Substitutions in a minibinder against the CRISPR-associated endoribonuclease Cas2

The starting design was an 88-residue helical minibinder that lay against a largely helical face of Cas2 from Methanoregulaceae. All structures and binding effects described here came from computation rather than measurement.

Target sequence: MDTRFIIVCYDIPETKVRNRLVQLLFATGLSRIQYSVFYGVIPVGRISRMRSRMQAEFSDPENKILVTELCQSCISHLSCLHVDINTRARTFIVV

Starting binder sequence: GKKILISSLKTEIAAIALQIYLGMSKEEAKEDAKEYDFNPSANPSEEEKEFYKSVLADLKKEYPDVDLKQVYLNFGFSKKEVAEALAQ

Backbone model:
Amino acid sequence: MDTRFIIVCYDIPETKVRNRLVQLLFATGLSRIQYSVFYGVIPVGRISRMRSRMQAEFSDPENKILVTELCQSCISHLSCLHVDINTRARTFIVV
Amino acid sequence: GKKILISSLKTEIAAIALQIYLGMSKEEAKEDAKEYDFNPSANPSEEEKEFYKSVLADLKKEYPDVDLKQVYLNFGFSKKEVAEALAQ
């Protein structure tokens, strides 16, 4: 499995456009940690698809989106205050 | 309970989301979905709920006999919200 730890930050003034980006980020498998900040460990191919959709659908220059990857060394030094970065706690119930 | 194979539904839900929002083909989405992890918020926002509702509506078309009540509850919907969603 070839995955990357990524963080996505954005500043998008129009609410409808912002909601569309949020849907893309949820569909990518990212989790929200701040109002305009998402993160996750995502397969590199899916990240490539996410980036392509961002370029295609959010091309207006007022839509500002930053995507970054963190290496393992950077992740080991990550400090969080009142934020839980490792909260993949949801599972489906088997009945 | 009628929900047997929750892990199977998880894969199908993910594949639908990948097709709708990332533009993957069905075959590509099925392969990617094997590595998909849902991380729903304990108290999901209205945006997050709208995302799940959209995906689960398409799932219901493919699996009309599956009881989706527990799936909605797992994504953080209240019992009232689940009743409203399933009434449609």
């Amino acid at each position: 499995m070839d995955t990357r730890f990524i963080i996505v930050c954005y500043d998008i003034p129009e609410t409808k456009v912002r909601n569309r980006l949020v849907q893309l980020l949820f569909a990518t498998g990212l989790s929200r940690i701040q109002y305009s900040v998402f993160y996750g460990v995502i397969p590199v191919g899916r990240i490539s698809r996410m980036r392509s959709r961002m370029q295609a659908e959010f091309s207006d220059p007022e839509n500002k989106i930053l995507v970054t990857e963190l290496c393992q060394s950077c992740i080991s030094h990550l400090s969080c205050l009142h934020v839980d970065i490792n909260t993949r706690a949801r599972t489906f119930i088997v009945v | 309970g009628k929900k047997i194979l929750i892990s199977s539904l998880k894969t199908e839900i993910a594949a639908i989301a990948l097709q709708i929002y990332l533009g993957m083909s069905k075959e590509e989405a099925k392969e990617d979905a094997k590595e998909y992890d849902f991380n729903p918020s304990a108290n999901p926002s209205e945006e997050e709920k709208e995302f799940y509702k959209s995906v689960l509506a398409d799932l219901k078309k493919e699996y009309p006999d599956v009881d989706l009540k527990q799936v909605y509850l797992n994504f953080g919907f209240s019992k009232k919200e689940v009743a409203e969603a399933l009434a449609q």

Binder helix 1 set Leu18, Tyr21 and Leu22 against a target surface formed by Gln23, Leu24, Ala27, Arg46 and Arg49. From helix 2, Glu28 and Asp32 formed salt bridges with target Arg49 and Arg46, respectively. The following loop supplied Tyr36, which hydrogen-bonded to the target backbone at Phe26 and Ala27, while helix 3 brought Glu47, Glu48 and Phe51 to the region around target Val22 and Phe26. Each step was made on, and compared with, the best design so far, termed the template.

With E48A in place, in helix 3, the binder was predicted to underperform the template. Both glutamate and alanine touched target Phe26, so no contact disappeared outright, although the shorter side chain may have covered less of the ring.

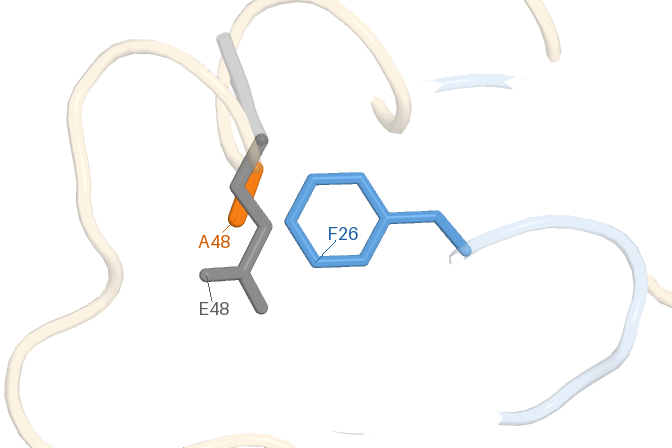
E48A beside target Phe26, with the old side chain in gray, the new one in orange and target residues in blue. Here and below, any dashes link polar atoms that lie close in one sampled model; the text counts only contacts that most of the models share.

The predicted effect of E47I, also in helix 3, was neutral, and the template was kept. Isoleucine gave up the salt bridge to target Arg32, retained Val22 and reached Asn19, while binder Tyr36 gained contact with target Gly29. The added packing may have offset the lost charge pair.

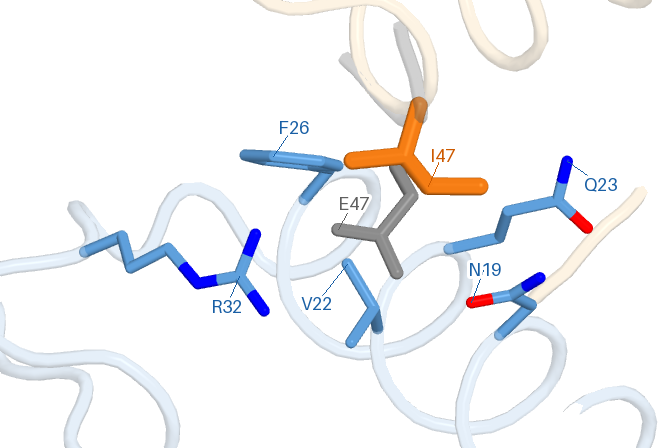
E47I with target Asn19, Val22, Gln23, Phe26 and Arg32.

Combining D32F, F51Y and Q70N gave a probable large impairment, and the binder could no longer be placed reliably. The substitutions removed the acid paired with target Arg46, added a hydroxyl to the ring lying against Gln23, Phe26 and Ala27, and altered a helix 4 position outside the interface. This step did not separate their contributions.

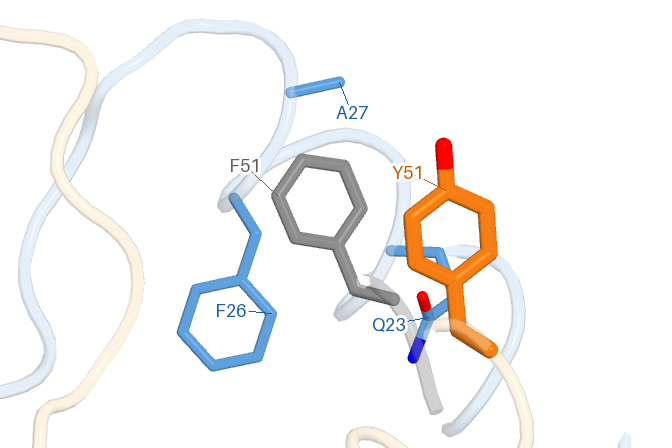
F51Y laid onto the template's pose, with target Gln23, Phe26 and Ala27.

With L22E, D32K and E48D together, the modelled binder fell far short of the template and had no dependable binding mode. A charge replaced the leucine lying against target Leu24 and Ala27, a lysine replaced the acidic partner of Arg46, and the side chain at Phe26 was shortened. Charge burial and repulsion were plausible causes, but neither was isolated.

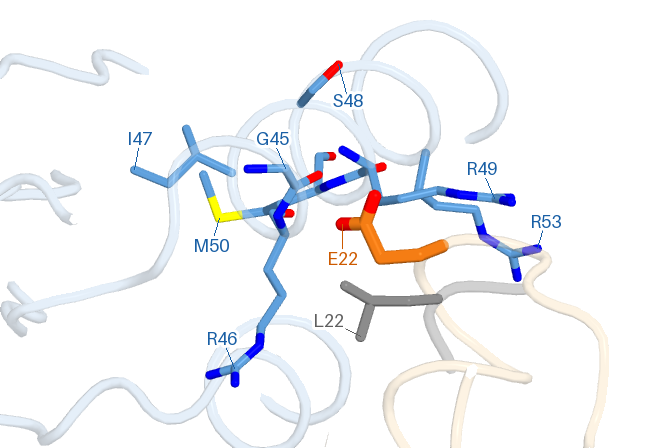
L22E laid onto the template's pose, with nearby target residues including Arg46, Arg49, Met50 and Arg53.

The computed effect of E50W, in helix 3, was negative. Glutamate and tryptophan each only grazed target Gln23, so the large ring found no new surface, and the contacts did not explain the decline.

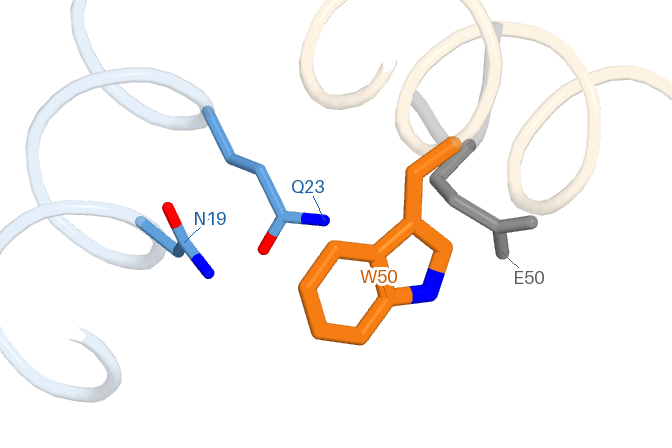
E50W near target Asn19 and Gln23.

L22W, in helix 1, was a probable large impairment. Tryptophan kept the leucine's partners and added target Thr28, Met50 and a backbone hydrogen bond with Arg53. Around it, binder Asp32 gained bonds to Arg46 and Arg49 and Tyr36 reached Thr28, but Met24 lost target Arg46 and Glu28 lost its salt bridge to Arg49. The bulky ring seemed to win its contacts by disturbing the neighbouring fit.

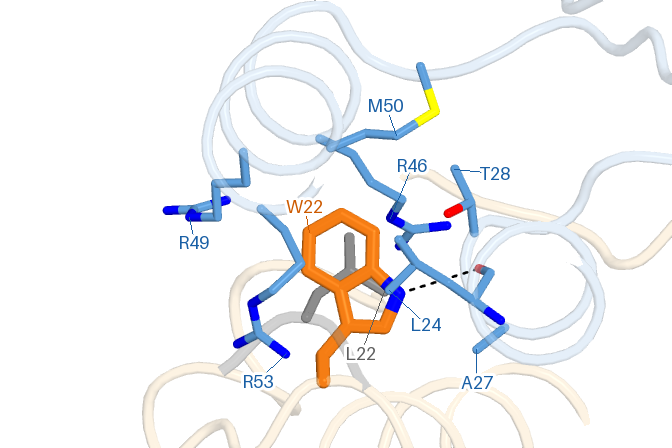
L22W among target Leu24, Ala27, Thr28, Arg46, Arg49, Met50 and Arg53.

With E35P in place, the binder was expected to perform far below the template, and its position on the target became uncertain. Glu35 had contacted only target Met1. Proline lacks the amide hydrogen needed for helical bonding and may have distorted helix 2 just before Tyr36.

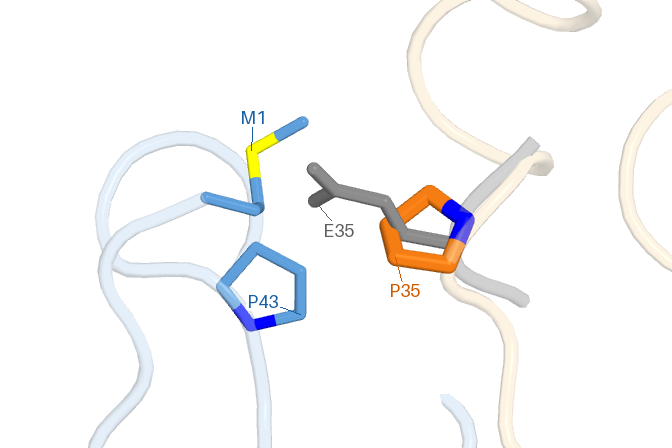
E35P near target Met1 and Pro43.

The predicted effect of D32P was strongly negative, with no reliable placement of the binder. The substitution removed the salt bridge to target Arg46 and put a helix breaker into helix 2, either of which could have been costly.

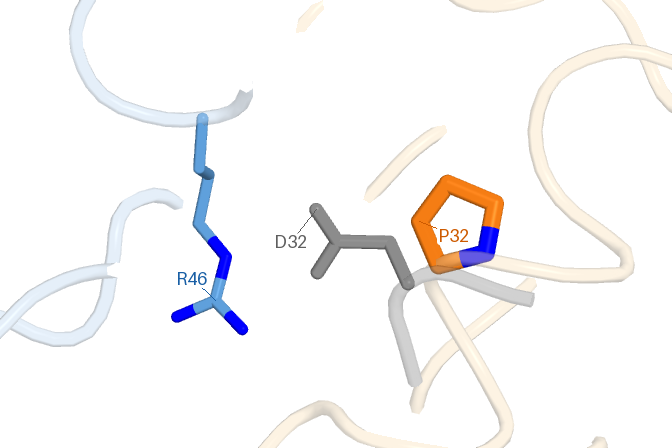
D32P beside target Arg46.

A85I, in helix 5, was a probable improvement, and this variant became the template. Neither residue made lasting contact with the target. The larger hydrophobic side chain may have improved the binder's own packing, but the contacts offered no direct explanation.

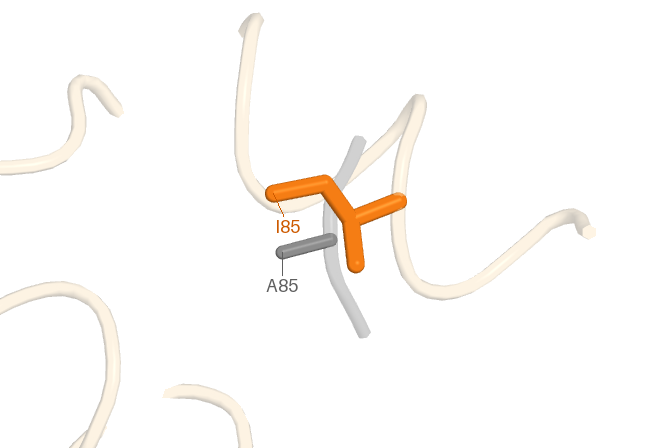
A85I, with no target residue close enough to be drawn.

With E35W in place, the binder was predicted to roughly match the template and was not carried forward. Tryptophan contacted target Met1, as glutamate had. This tolerance suggested that the earlier proline result reflected backbone geometry rather than a need for the acid.

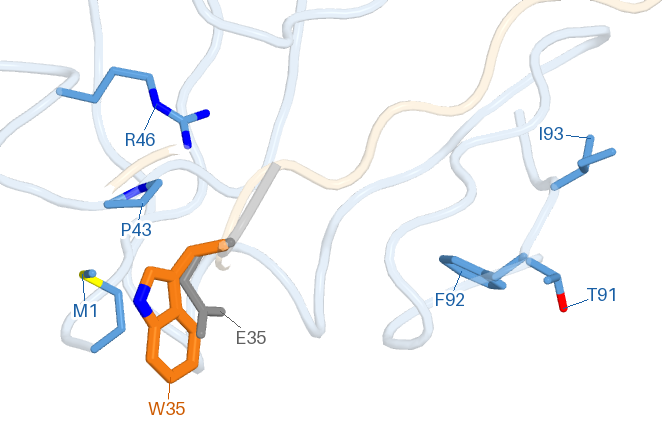
E35W with surrounding target residues, including Met1, Pro43, Arg46 and Phe92.

The computed effect of D32F alone was strongly negative, leaving no credible binding mode. Asp32 had held target Arg46 through a salt bridge and a backbone hydrogen bond, and phenylalanine could not supply the charge. Because it suits a helix far better than proline, the result pointed to a need for the small acidic side chain itself.

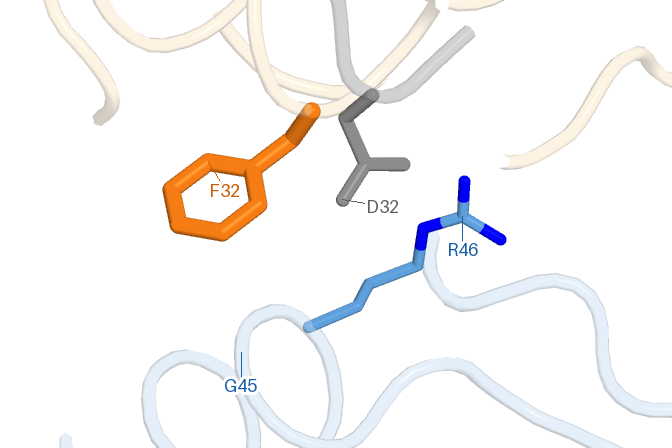
D32F near target Gly45 and Arg46.

L22Q was a probable large impairment. In this template, leucine nestled against target Leu24, Ala27, Arg49 and Met50; glutamine replaced that packing with a hydrogen bond to Thr28 and a backbone hydrogen bond with Arg49. The binder shifted, bringing its Lys10 and Phe75 against target Phe92. Polar bonds appeared to be a poor exchange for hydrophobic contact here.

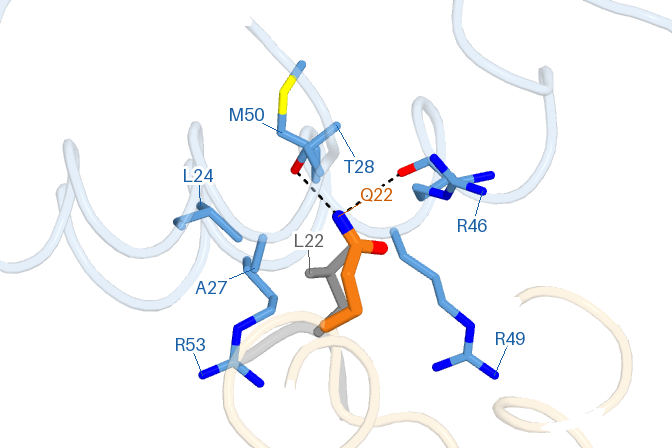
L22Q among target Leu24, Ala27, Thr28, Arg46, Arg49, Met50 and Arg53.

With E47M in place, the modelled binder was about level with the template, which was retained. Methionine lost the salt bridge to target Arg32 but lay against Asn19, Val22 and Phe26. As with isoleucine, broader packing seemed able to stand in for the charge pair.

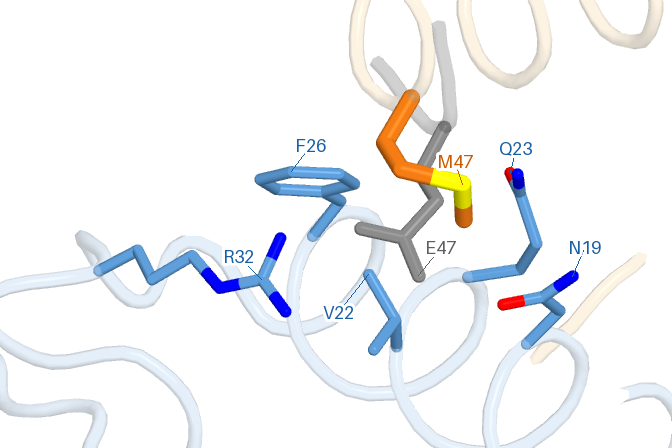
E47M with target Asn19, Val22, Gln23, Phe26 and Arg32.

The joint effect of L22M, D32Q and N39F was predicted to be strongly negative. Methionine preserved the leucine's contacts and added target Thr28, Arg46 and a backbone hydrogen bond with Arg49. Gln32, however, only brushed Arg46, the loop residue Phe39 scarcely reached target Arg90, and binder Glu47 lost Val22. Loss of the Asp32 charge fitted the earlier results, although no single substitution could be held responsible.

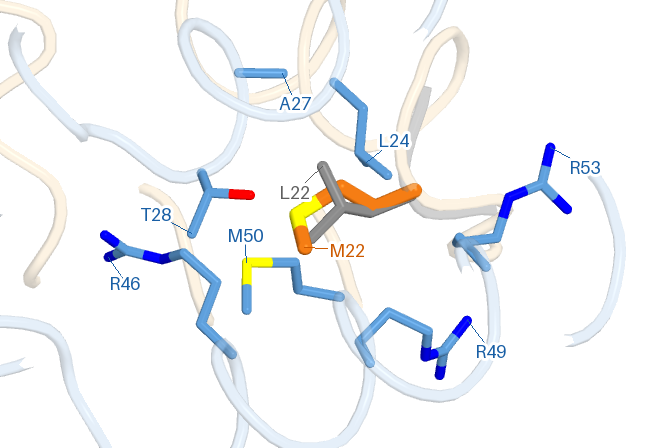
L22M among target Leu24, Ala27, Thr28, Arg46, Arg49, Met50 and Arg53.

L22A was a probable large impairment, and no trustworthy complex emerged. A methyl group presumably could not fill the space between target Leu24, Ala27, Arg49 and Met50. Together with the tryptophan and glutamine results, this suggested that the site required a hydrophobic side chain of about leucine's size.

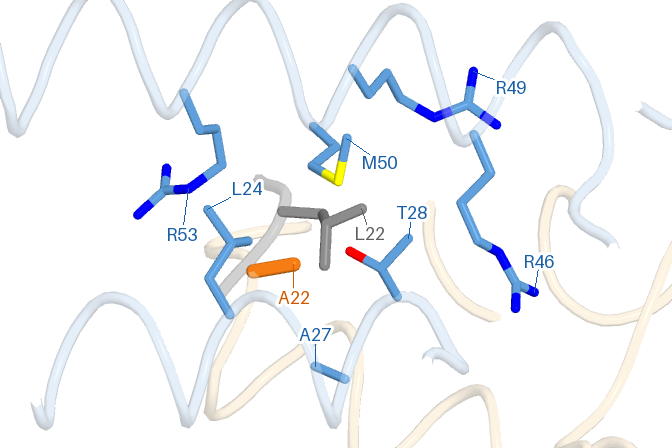
L22A among target Leu24, Ala27, Thr28, Arg46, Arg49, Met50 and Arg53.

With I20K in place, in helix 1, the binder was predicted to outbind the template and replaced it. Both residues made only marginal contact with target Arg53. Elsewhere, binder Leu22 gained target Thr28, Ser45 hydrogen-bonded to Arg32, and Glu47 formed a backbone hydrogen bond with Gln23. The benefit may therefore have come indirectly, through a small adjustment in how the binder sat.

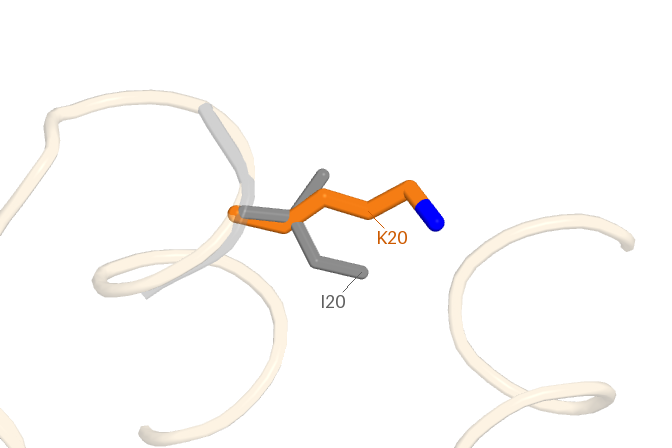
I20K, with no target residue close enough to be drawn.

The computed effect of S54N, in helix 3, was neutral, so the template stood. Serine had no persistent contact with the target, and asparagine just reached Gln23, apparently too lightly to matter.

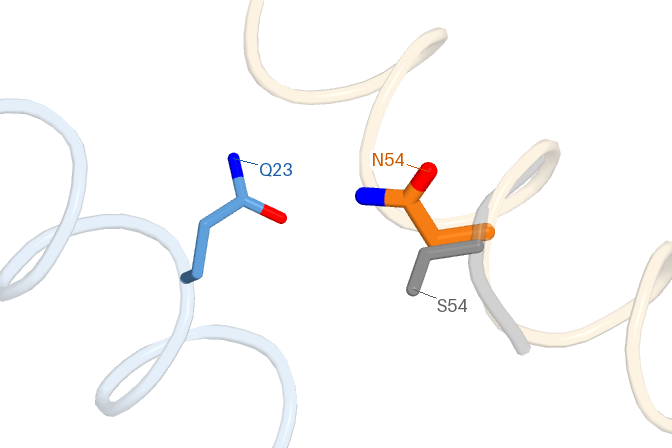
S54N near target Gln23.

Combining I6E, S54N and F75L gave a probable improvement, and all three were carried forward. Positions 6 in helix 1 and 75 in helix 4 stayed clear of the target, Asn54 again skimmed Gln23, and binder Leu22 lost target Thr28. These contacts did not account for the gain. Since S54N alone had been neutral, I6E, F75L or the combination may have acted through the binder's own structure.

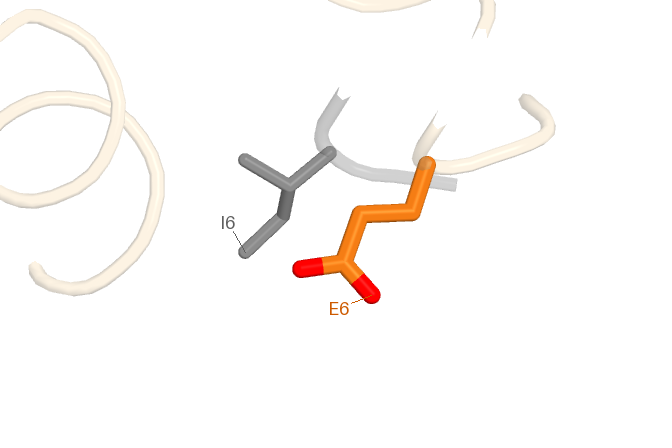
I6E, with no target residue close enough to be drawn.

With L22A, E35A and Y36M together, the binder was predicted to fall far below the template. Ala22 kept only faint contact with target Leu24 and Arg53, while Ala35 still touched Met1. Met36 lost the tyrosine's hydrogen bonds to the backbone of Phe26 and Ala27 and merely grazed Gly29 and Arg46. The binder shifted, its Gly23 and Ser45 releasing target Arg49 and Arg32, while its Asp32, Asp37 and Asn39 made new hydrogen bonds with Arg46, Phe92 and Ser31, respectively. L22A had been very damaging alone, so the cost of Y36M could not be judged separately.

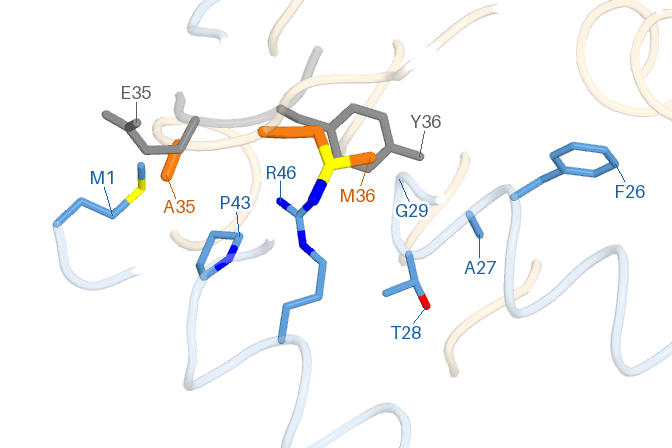
Y36M and E35A with nearby target residues, including Met1, Phe26, Ala27, Gly29 and Arg46.

The best design overall carried I6E, I20K, S54N, F75L and A85I. It was predicted to bind far better than the starting design, with a confidently modelled interface that now included a salt bridge from binder Asp37 to target Arg90.

Final binder sequence: GKKILESSLKTEIAAIALQKYLGMSKEEAKEDAKEYDFNPSANPSEEEKEFYKNVLADLKKEYPDVDLKQVYLNLGFSKKEVAEILAQ

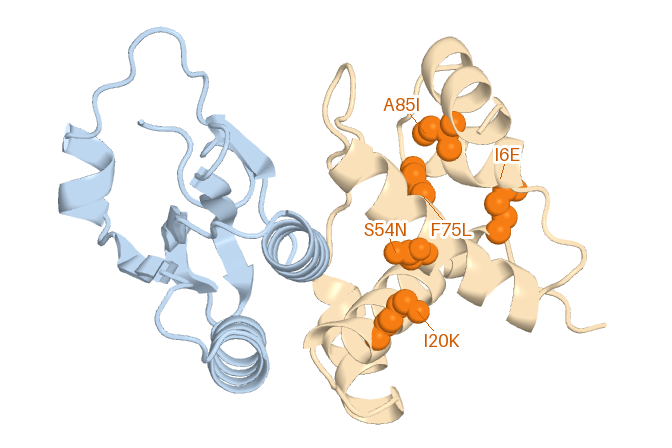
The final complex, with the target in pale blue, the binder in pale orange and side chains that differ from the start as orange spheres.

Overall, the predictions favored preserving the central interface and refining positions at or beyond its edge. They favored leucine at binder position 22, against target Leu24, Ala27 and Met50, and aspartate at position 32, opposite Arg46. Around these, the best design retained Leu18, Met24 and Glu28 at target Arg46 and Arg49, the aromatic Tyr21 and Phe51 over the helix bearing Gln23 and Ala27, and Tyr36 bonded to the target backbone, although none of these was tested alone. Glutamate was preferred to alanine at position 48, beside Phe26, whereas position 47 accepted glutamate, isoleucine or methionine and position 35 accepted tryptophan. The predictions disfavored a small, polar or oversized residue at position 22, replacement of Asp32, proline in helix 2 and tryptophan at position 50.